Q: Which surface of the target does this minibinder cover?

A: The target is flagellin modification protein FlmC, from Caulobacterales. The site takes in an exposed strand, the loops at either end of it and the face of a neighbouring helix.

Q: Here is the target sequence: MILAVLQARMSSSRMPGAVMSPVLGEPMIWRQIERIRRARTLDKLVVATSSAASDDALAGFLLGRGVSVYRGAHFDLLDCFSTCAAAWSPSHAVRLTADCPLTDPQIIDQAVRLALETGADYASNCVNPTYPAGLEVEVMTTEAVMAAAAATHDPADREQVTPFFRRDPDRFTQAHLTRYLDLSSLRWTVDRPEDFAFVRAVFQRFHAVDPGFGLADILELLDERPDLAALASRERETPAEHDPVAVAAAA

And here is the starting binder: MSRYPGEPVDAERQGRDIWEVYLDPDGGATVVAWEEDDPTTFSIRIPASNSEAFRRRARRVAKRTLDLV

Computed backbone of the complex, before any changes:
């Protein structure tokens, strides 16, 4: 059984409430869930959010749409992730974060199949990244998740969730998705208001006519629309804040 | 064209599917696999074991990974 865990919170240091902001008349997180559900390798999706009152509205919305919700630790995101996974006893947990509305279901399936075929403890496209930020997929065995949650006491690991798996490749067998041509300069996460304009334009182009759109479709759009390419390629003014590992760890 | 630094210790092409095995400096191995003309590259790092069974597993993993398409 393959469990997808979408980590989401209403609080954000840069764009509070972004997960509930509308994209074509529905909350951004709902558009992401619709895309995640197009993946063929996932048996169940759970949204993991905090037990804090600030996340009540998010949880209420999701429950009203029939989405499974797990309420866990607000400040210990590794604990929240690991206890959420344990509740369903999967063979593998897939970590996704709610700042990635353009999540690609084909890349989810590639990462899951890679983990299953290799037997890797950790499979992702996040180590030495070559994909646009916002397409991160991390697949871990339940055993690896529980081992990490028990072993690390580093506050950065507890907040960012997955650095412990990547830090020692001899401790955890790792498998990687990479692209031959590096696209990691592209930013498809929603961390700032201008990021949201880009995401809305992508959904406006594809959602009605090709809702299963993916990386190649978006790249073709960027070739056709230089204005969107500028939004998607914008360099962060504080580069330390947007380390690809830190983006993948954000929930 | 090579998609991983160094020289492979094993390589095979089966139709459009290409895979290679590299011995890493720290004693592990890396299997690298891709489909011709597809920019997507799959790799797995396997911790050190210098047995023939380890190398056979690496080959099997590469073939299975490419067959997921």
């Amino acid at each position: 059984m393959i469990l997808a865990v979408l980590q989401a919170r209403m609080s954000s240091s840069r764009m509070p409430g972004a997960v509930m902001s509308p994209v074509l008349g529905e909350p951004m997180i709902w558009r992401q869930i619709e895309r995640i559900r197009r993946a063929r390798t996932l048996d169940k999706l759970v949204v993991a959010t905090s037990s804090a009152a600030s996340d009540d509205a998010l949880a209420g919305f999701l429950l009203g749409r029939g989405v499974s919700v797990y309420r866990g630790a607000h400040f210990d995101l590794l604990d929240c992730f690991s206890t959420c996974a344990a509740a369903w006893s999967p063979s593998h947990a897939v970590r996704l974060t709610a700042d990635c509305p353009l999540t690609d279901p084909q890349i989810i399936d590639q990462a899951v199949r890679l983990a299953l075929e290799t037997g890797a403890d950790y499979a992702s496209n996040c180590v030495n990244p070559t994909y646009p930020a916002g397409l991160e997929v991390e697949v871990m065995t339940t055993e690896a998740v529980m081992a990490a949650a028990a072993a690390t006491h580093d506050p950065a690991d507890r907040e960012q969730v997955t650095p412990f798996f990547r830090r020692d490749p001899d401790r955890f067998t790792q498998a990687h998705l990479t692209r031959y041509l590096d696209l990691s300069s592209l930013r498809w996460t929603v961390d700032r208001p201008e990021d949201f304009a880009f995401v809305r334009a992508v959904f406006q182009r594809f959602h009605a006519v090709d809702p299963g759109f993916g990386l190649a479709d978006i790249l073709e759009l960027l070739d056709e629309r230089p204005d969107l390419a500028a939004l998607a390629s914008r360099e962060r003014e504080t580069p330390a804040e947007h380390d690809p590992v830190a983006v993948a760890a954000a929930a | 064209m090579s998609r991983y630094p160094g020289e492979p210790v094993d390589a095979e092409r089966q139709g459009r599917d290409i895979w290679e095995v590299y011995l890493d400096p720290d004693g592990g191995a890396t299997v690298v696999a891709w489909e011709e003309d597809d920019p997507t590259t799959f790799s797995i790092r396997i911790p050190a074991s210098n047995s023939e069974a380890f190398r056979r597993r690496a080959r099997r993993v590469a073939k299975r990974t490419l067959d997921l398409v």

How should I read the comparisons?

A: All structures and outcomes are computed, and none is measured by experiment. Each variant is compared with the parent, the best design so far. The binder has 69 residues, so every higher residue number belongs to the target.

Q: What does aspartate in place of Pro39 do?

A: The starting design has no reliable pose, so this loop proline's contacts are unknown. The variant is a predicted gain and becomes the parent. Asp39 lies against the target's Arg179 and Leu181, forms a salt bridge with Arg179, and shares a backbone hydrogen bond with Tyr180. Proline lacks both a charge and a backbone NH, so either difference may help.

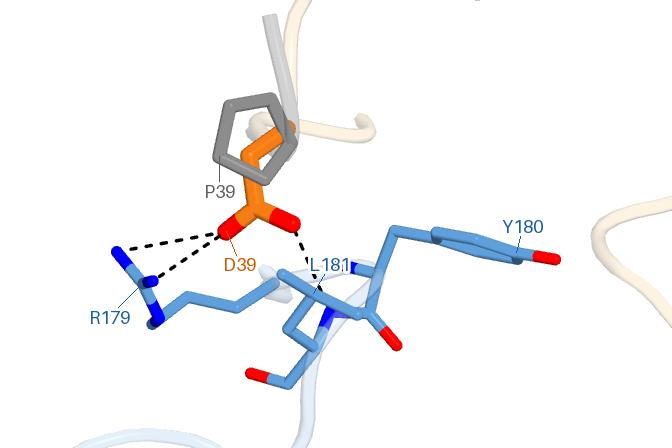
Aspartate (orange) in place of Pro39 (gray), with target residues Arg179, Tyr180 and Leu181 (blue). Throughout, dashed lines are the polar contacts of just the one model drawn; the text goes by what most predictions agree on, which may be fewer bonds.

Q: What about phenylalanine in place of Met1, isoleucine in place of Ser43 and histidine in place of Arg45?

A: Met1, in a loop, grazes Tyr180. Ser43 and Arg45, on the binder's fourth strand, pair through their backbones with His176 and Gln174, and Arg45 also meets Pro169 and forms a salt bridge with Asp170. Together the mutations bring a predicted loss. The binder can no longer be placed reliably, perhaps because strand pairing suffers, but no single mutation can be blamed.

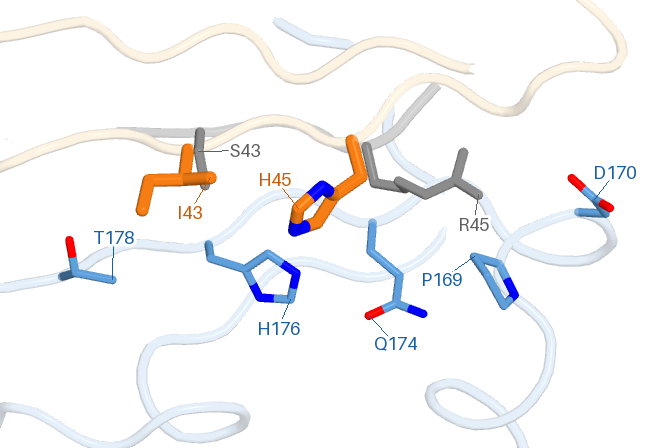
Histidine in place of Arg45 and isoleucine in place of Ser43, with the target's Asp170, Gln174 and His176.

Q: And lysine in place of Arg64?

A: Arg64, on the binder's helix, brushes Glu117. The prediction is essentially unchanged, so arginine stays. Lysine keeps the same charge and the same light contact.

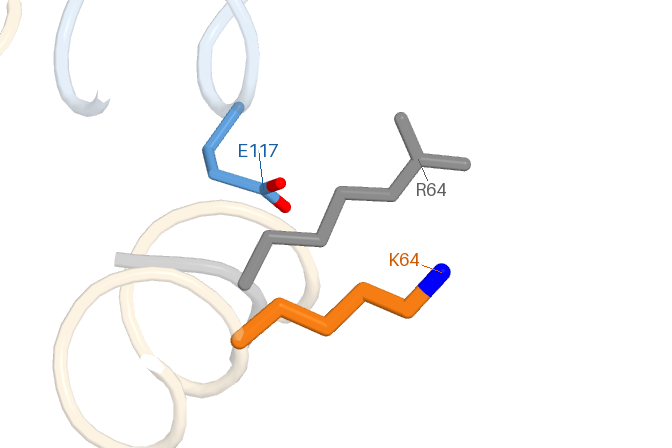
Lysine in place of Arg64, with the target's Glu117.

Q: How does glutamate in place of Asp39 fare?

A: Asp39 contacts Arg179, Tyr180 and Leu181. This variant comes out level and is not kept. Glutamate preserves those interactions and adds a hydrogen bond to Leu181's backbone. Elsewhere, Thr40 meets Leu177 while Leu68 leaves Leu114. Either length of acid seems to fit.

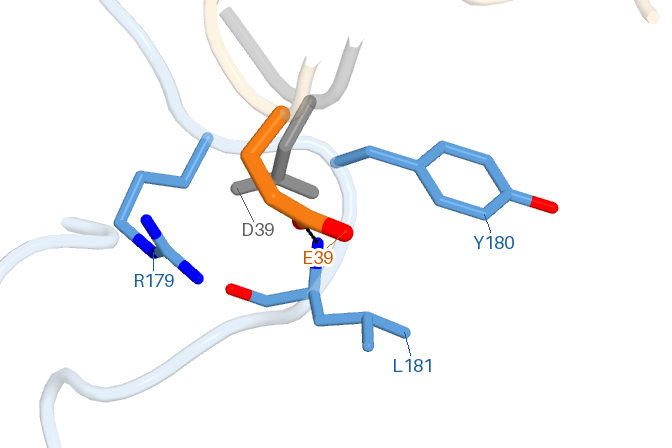
Glutamate in place of Asp39, with the target's Arg179, Tyr180 and Leu181.

Q: What happens with tyrosine in place of Pro47?

A: Pro47, on the fourth strand, rests against Asp170. A loss is predicted. The pose becomes uncertain, possibly because proline's compact, rigid ring helps shape this part of the strand.

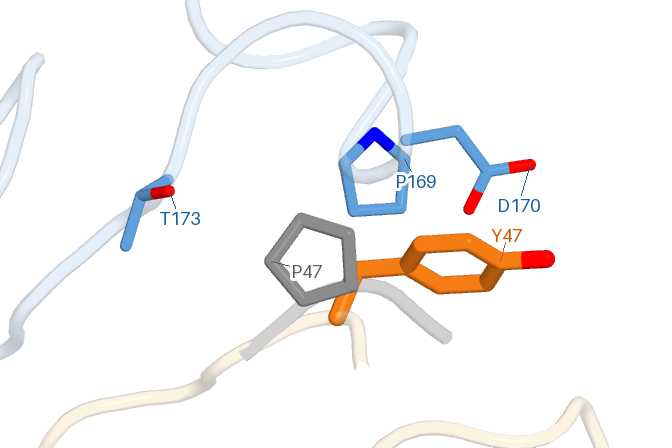
Tyrosine in place of Pro47, with the target's Pro169, Asp170 and Thr173.

Q: And glutamine in place of Ser43, histidine in place of Ile44 and threonine in place of Pro47?

A: Ser43 pairs with His176, Ile44 sits against Thr118 and Ala175, and Pro47 meets Asp170. The result is a predicted loss, with no dependable pose. A polar ring may suit isoleucine's niche poorly, or the proline may be missed, but the effects cannot be separated.

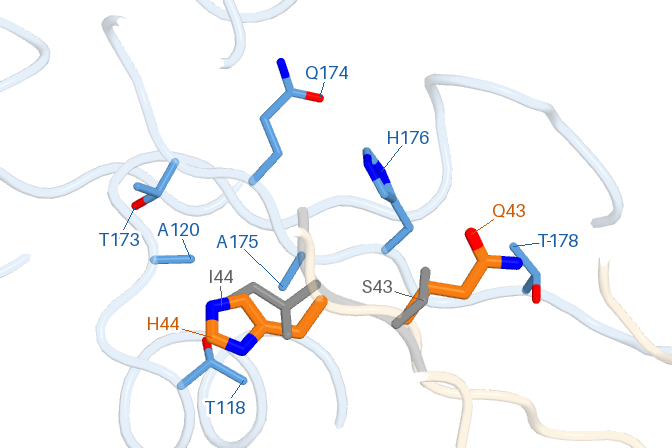
Histidine in place of Ile44 and glutamine in place of Ser43, with the target's Thr118, Ala175 and His176.

Q: What does glutamine in place of Arg45 do?

A: Arg45 has its Pro169 contact, Asp170 salt bridge and backbone bond to Gln174. Neither gain nor loss is predicted, and the parent stands. Glutamine keeps only the backbone bond, and Leu68 loses touch with Leu114. The salt bridge therefore appears dispensable.

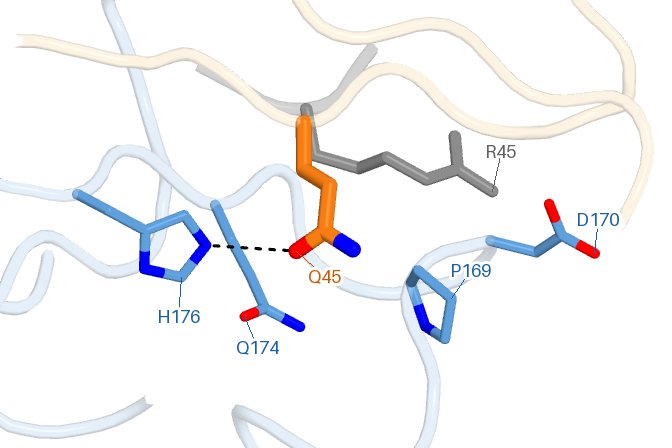
Glutamine in place of Arg45, with the target's Pro169, Asp170 and Gln174.

Q: How about phenylalanine in place of Gly28?

A: Gly28, on the third strand, makes no lasting contact with the target. This mutation gives a predicted gain and is carried forward. Phe28 lies against Asp170, although Val61 loses its contact with Thr118. The ring probably covers surface that glycine cannot reach.

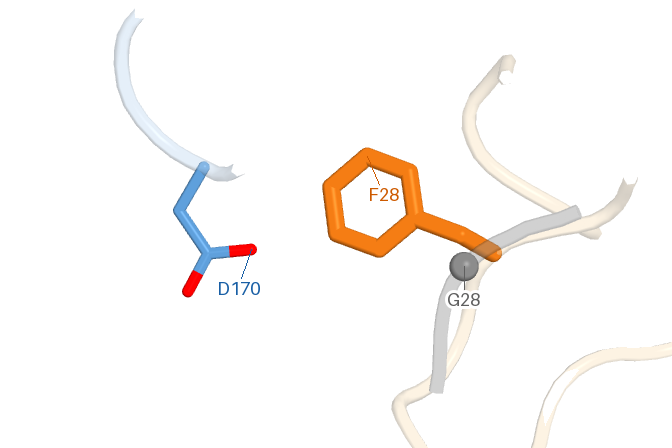
Phenylalanine in place of Gly28, with the target's Asp170.

Q: And glutamate in place of Arg56?

A: Arg56 is on the helix and has no regular partner on the target. The prediction holds steady, as does the parent. Glutamate finds no partner either, which may explain why reversing the charge is tolerated.

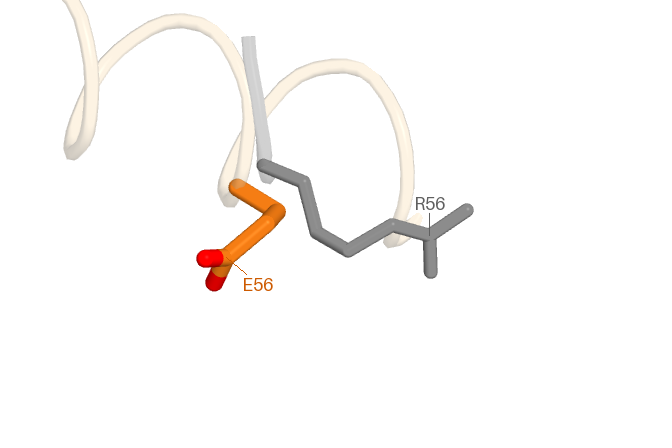
Glutamate in place of Arg56, with no target residue near enough to draw.

Q: What comes of aspartate in place of Thr41?

A: Thr41, on the fourth strand, hydrogen-bonds through its backbone to Thr178. The variant shows a predicted loss. Asp41 still bonds to Thr178, but the binder shifts and Ile44 parts from Thr173. Branched threonine generally favors strands more than aspartate does, so it may hold the pairing in better alignment.

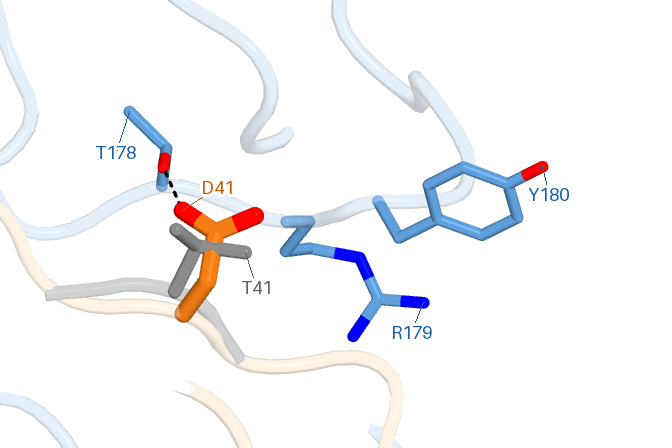
Aspartate in place of Thr41, with the target's Thr178, Arg179 and Tyr180.

Q: And threonine in place of Glu35?

A: Glu35, on the third strand, does not consistently touch the target. The outcome is neutral, and glutamate stays. Threonine likewise remains out of the interface.

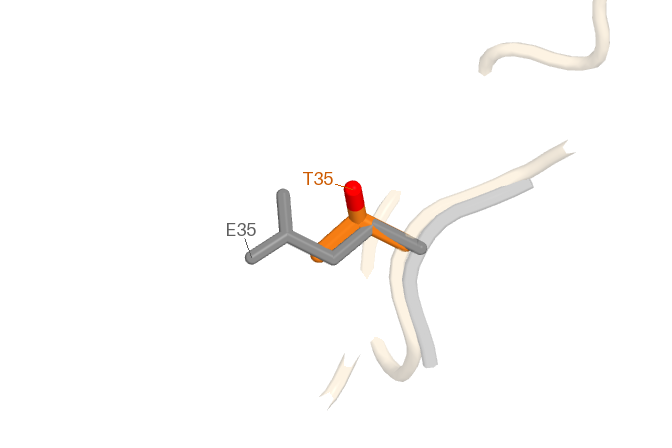
Threonine in place of Glu35, with no target residue near enough to draw.

Q: What about leucine in place of Thr65?

A: Thr65, on the helix, lightly touches Leu114 and Thr118. The predicted gain is large, and this becomes the parent. Leu65 touches the same pair just as lightly, while the binder's Asp67 comes near the like-charged Glu117, so the contacts do not explain the size of the gain. Leucine's nonpolar surface and preference for helices may contribute.

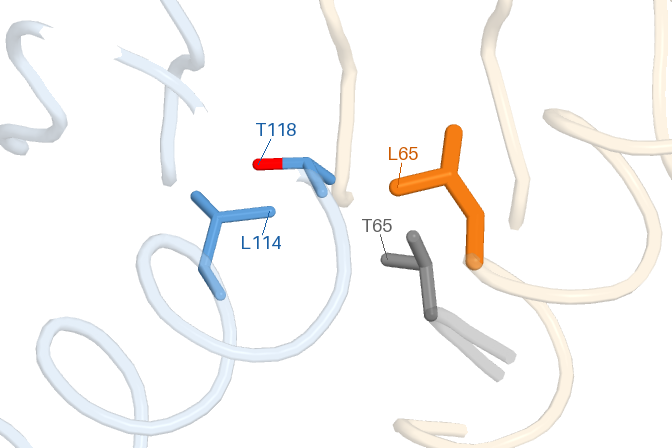
Leucine in place of Thr65, with the target's Leu114 and Thr118.

Q: How does glutamine in place of Asp39 compare?

A: Asp39 holds the salt bridge to Arg179, along with its Tyr180 and Leu181 contacts. The two designs rank about equally, so aspartate remains. Glutamine lies against Arg179 and hydrogen-bonds to it and to the backbones of Tyr180 and Leu181. Since aspartate, glutamate and glutamine all serve, the backbone bond and a polar side chain probably matter more than charge.

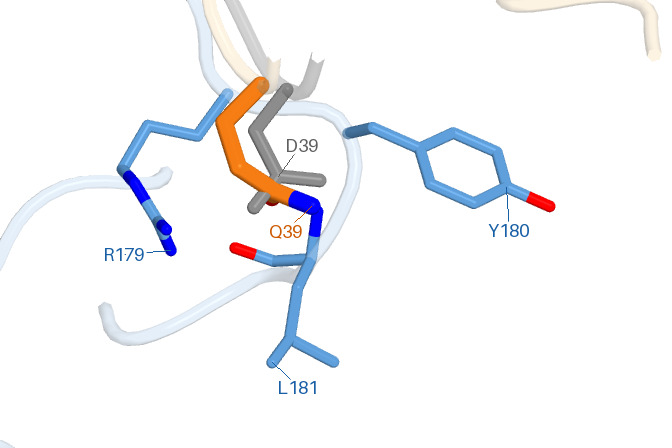
Glutamine in place of Asp39, with the target's Arg179, Tyr180 and Leu181.

Q: And arginine in place of Leu65?

A: Leu65 skims Leu114 and Thr118. Replacing it causes a large predicted loss. Arg65 grazes Leu114 and Glu117, and Asp67 is no longer close to Glu117. With threonine also far behind leucine, this position seems to prefer a nonpolar side chain.

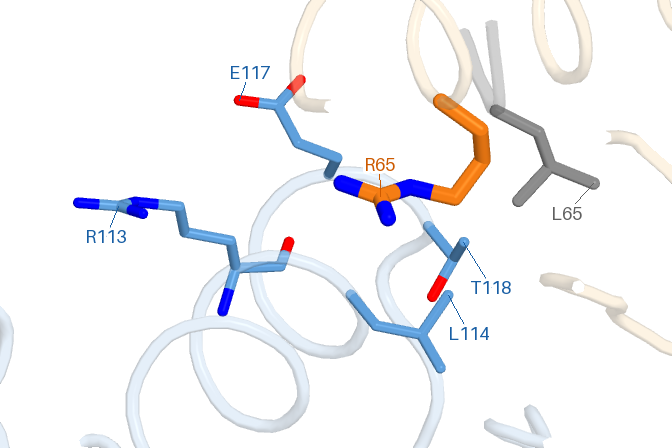
Arginine in place of Leu65, with the target's Leu114, Glu117 and Thr118.

Q: What of tyrosine in place of Arg45, leucine in place of Val61 and arginine in place of Asp67?

A: In this parent, Arg45 meets Pro169 and pairs with Gln174. On the helix, Val61 has no stable contact and Asp67 sits near Glu117. A gain is predicted, and all three mutations are kept. Tyr45 retains both contacts, Leu61 brushes Thr118, Arg67 forms a salt bridge with Glu117, and Leu65 settles against Thr118. Turning repulsion into attraction is a plausible reason, though no variant isolates it.

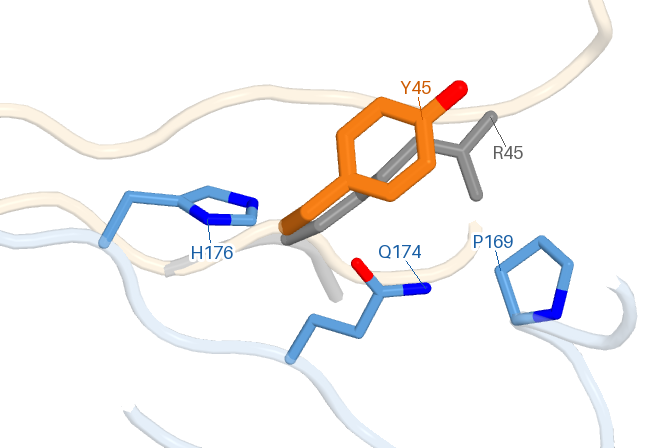
Tyrosine in place of Arg45, with the target's Pro169, Gln174 and His176.

Q: And asparagine in place of Phe28, glutamine in place of Ser43 and asparagine in place of Leu65?

A: Phe28 now covers Pro169 and Asp170, Ser43 pairs with His176, and Leu65 rests on Thr118. The combination suffers a large predicted loss. Neither asparagine keeps a steady contact, while Gln43 retains the backbone bond and leans on His176. The binder shifts, bringing Phe54 onto Thr173, drawing Ile44 off Thr173 and Ala175, and loosening Arg67's packing against Glu117. Losing two nonpolar side chains is a likely cause, but each mutation's share is unknown.

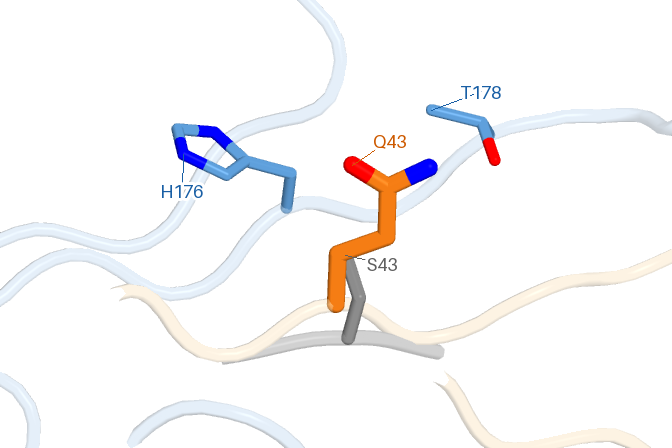
Glutamine in place of Ser43, with the target's His176 and Thr178.

Q: What does tyrosine in place of Arg64 do?

A: Arg64 lies against Glu117 in this parent. The mutation leads to a predicted loss. Tyrosine makes only glancing contact with Glu117. Given that lysine is tolerated in an earlier parent, a flexible, positive side chain probably suits this acidic neighbour.

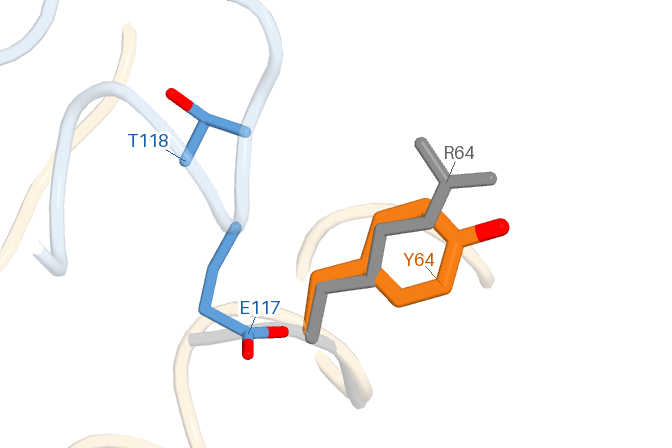
Tyrosine in place of Arg64, with the target's Glu117 and Thr118.

Q: Which design is best overall?

A: It carries Phe28, Asp39, Tyr45, Leu61, Leu65 and Arg67, and shows a large predicted gain over the start, with a confidently modelled interface. Its sequence is: MSRYPGEPVDAERQGRDIWEVYLDPDGFATVVAWEEDDDTTFSIYIPASNSEAFRRRARRLAKRLLRLV

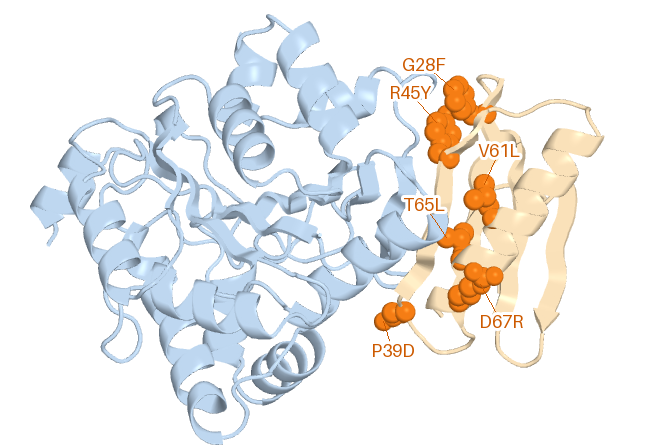
The whole complex, with the target pale blue, the binder pale orange and the side chains that differ from the start as orange spheres.

Q: What does this target want from a binder?

A: The predictions favor a strand whose backbone, at binder positions 41, 43 and 45, pairs with the target's Thr178, His176 and Gln174. Between those positions, nonpolar Phe42 covers Leu114 and Leu177, and Ile44 covers Thr118, Thr173 and Ala175. At one end, they favor an acid or glutamine at position 39, facing Arg179. At the other, they favor phenylalanine at 28, over Pro169 and Asp170. On the binder's helix, leucine is preferred at 65, with Leu68 also lying against the target's helix, and positive side chains at 64 and probably 67 suit Glu117.

They disfavor proline at 39, aspartate at 41, tyrosine at 47 or 64, and especially a polar or charged residue at 65. Positions 35 and 56, outside the contacts, appear to tolerate change.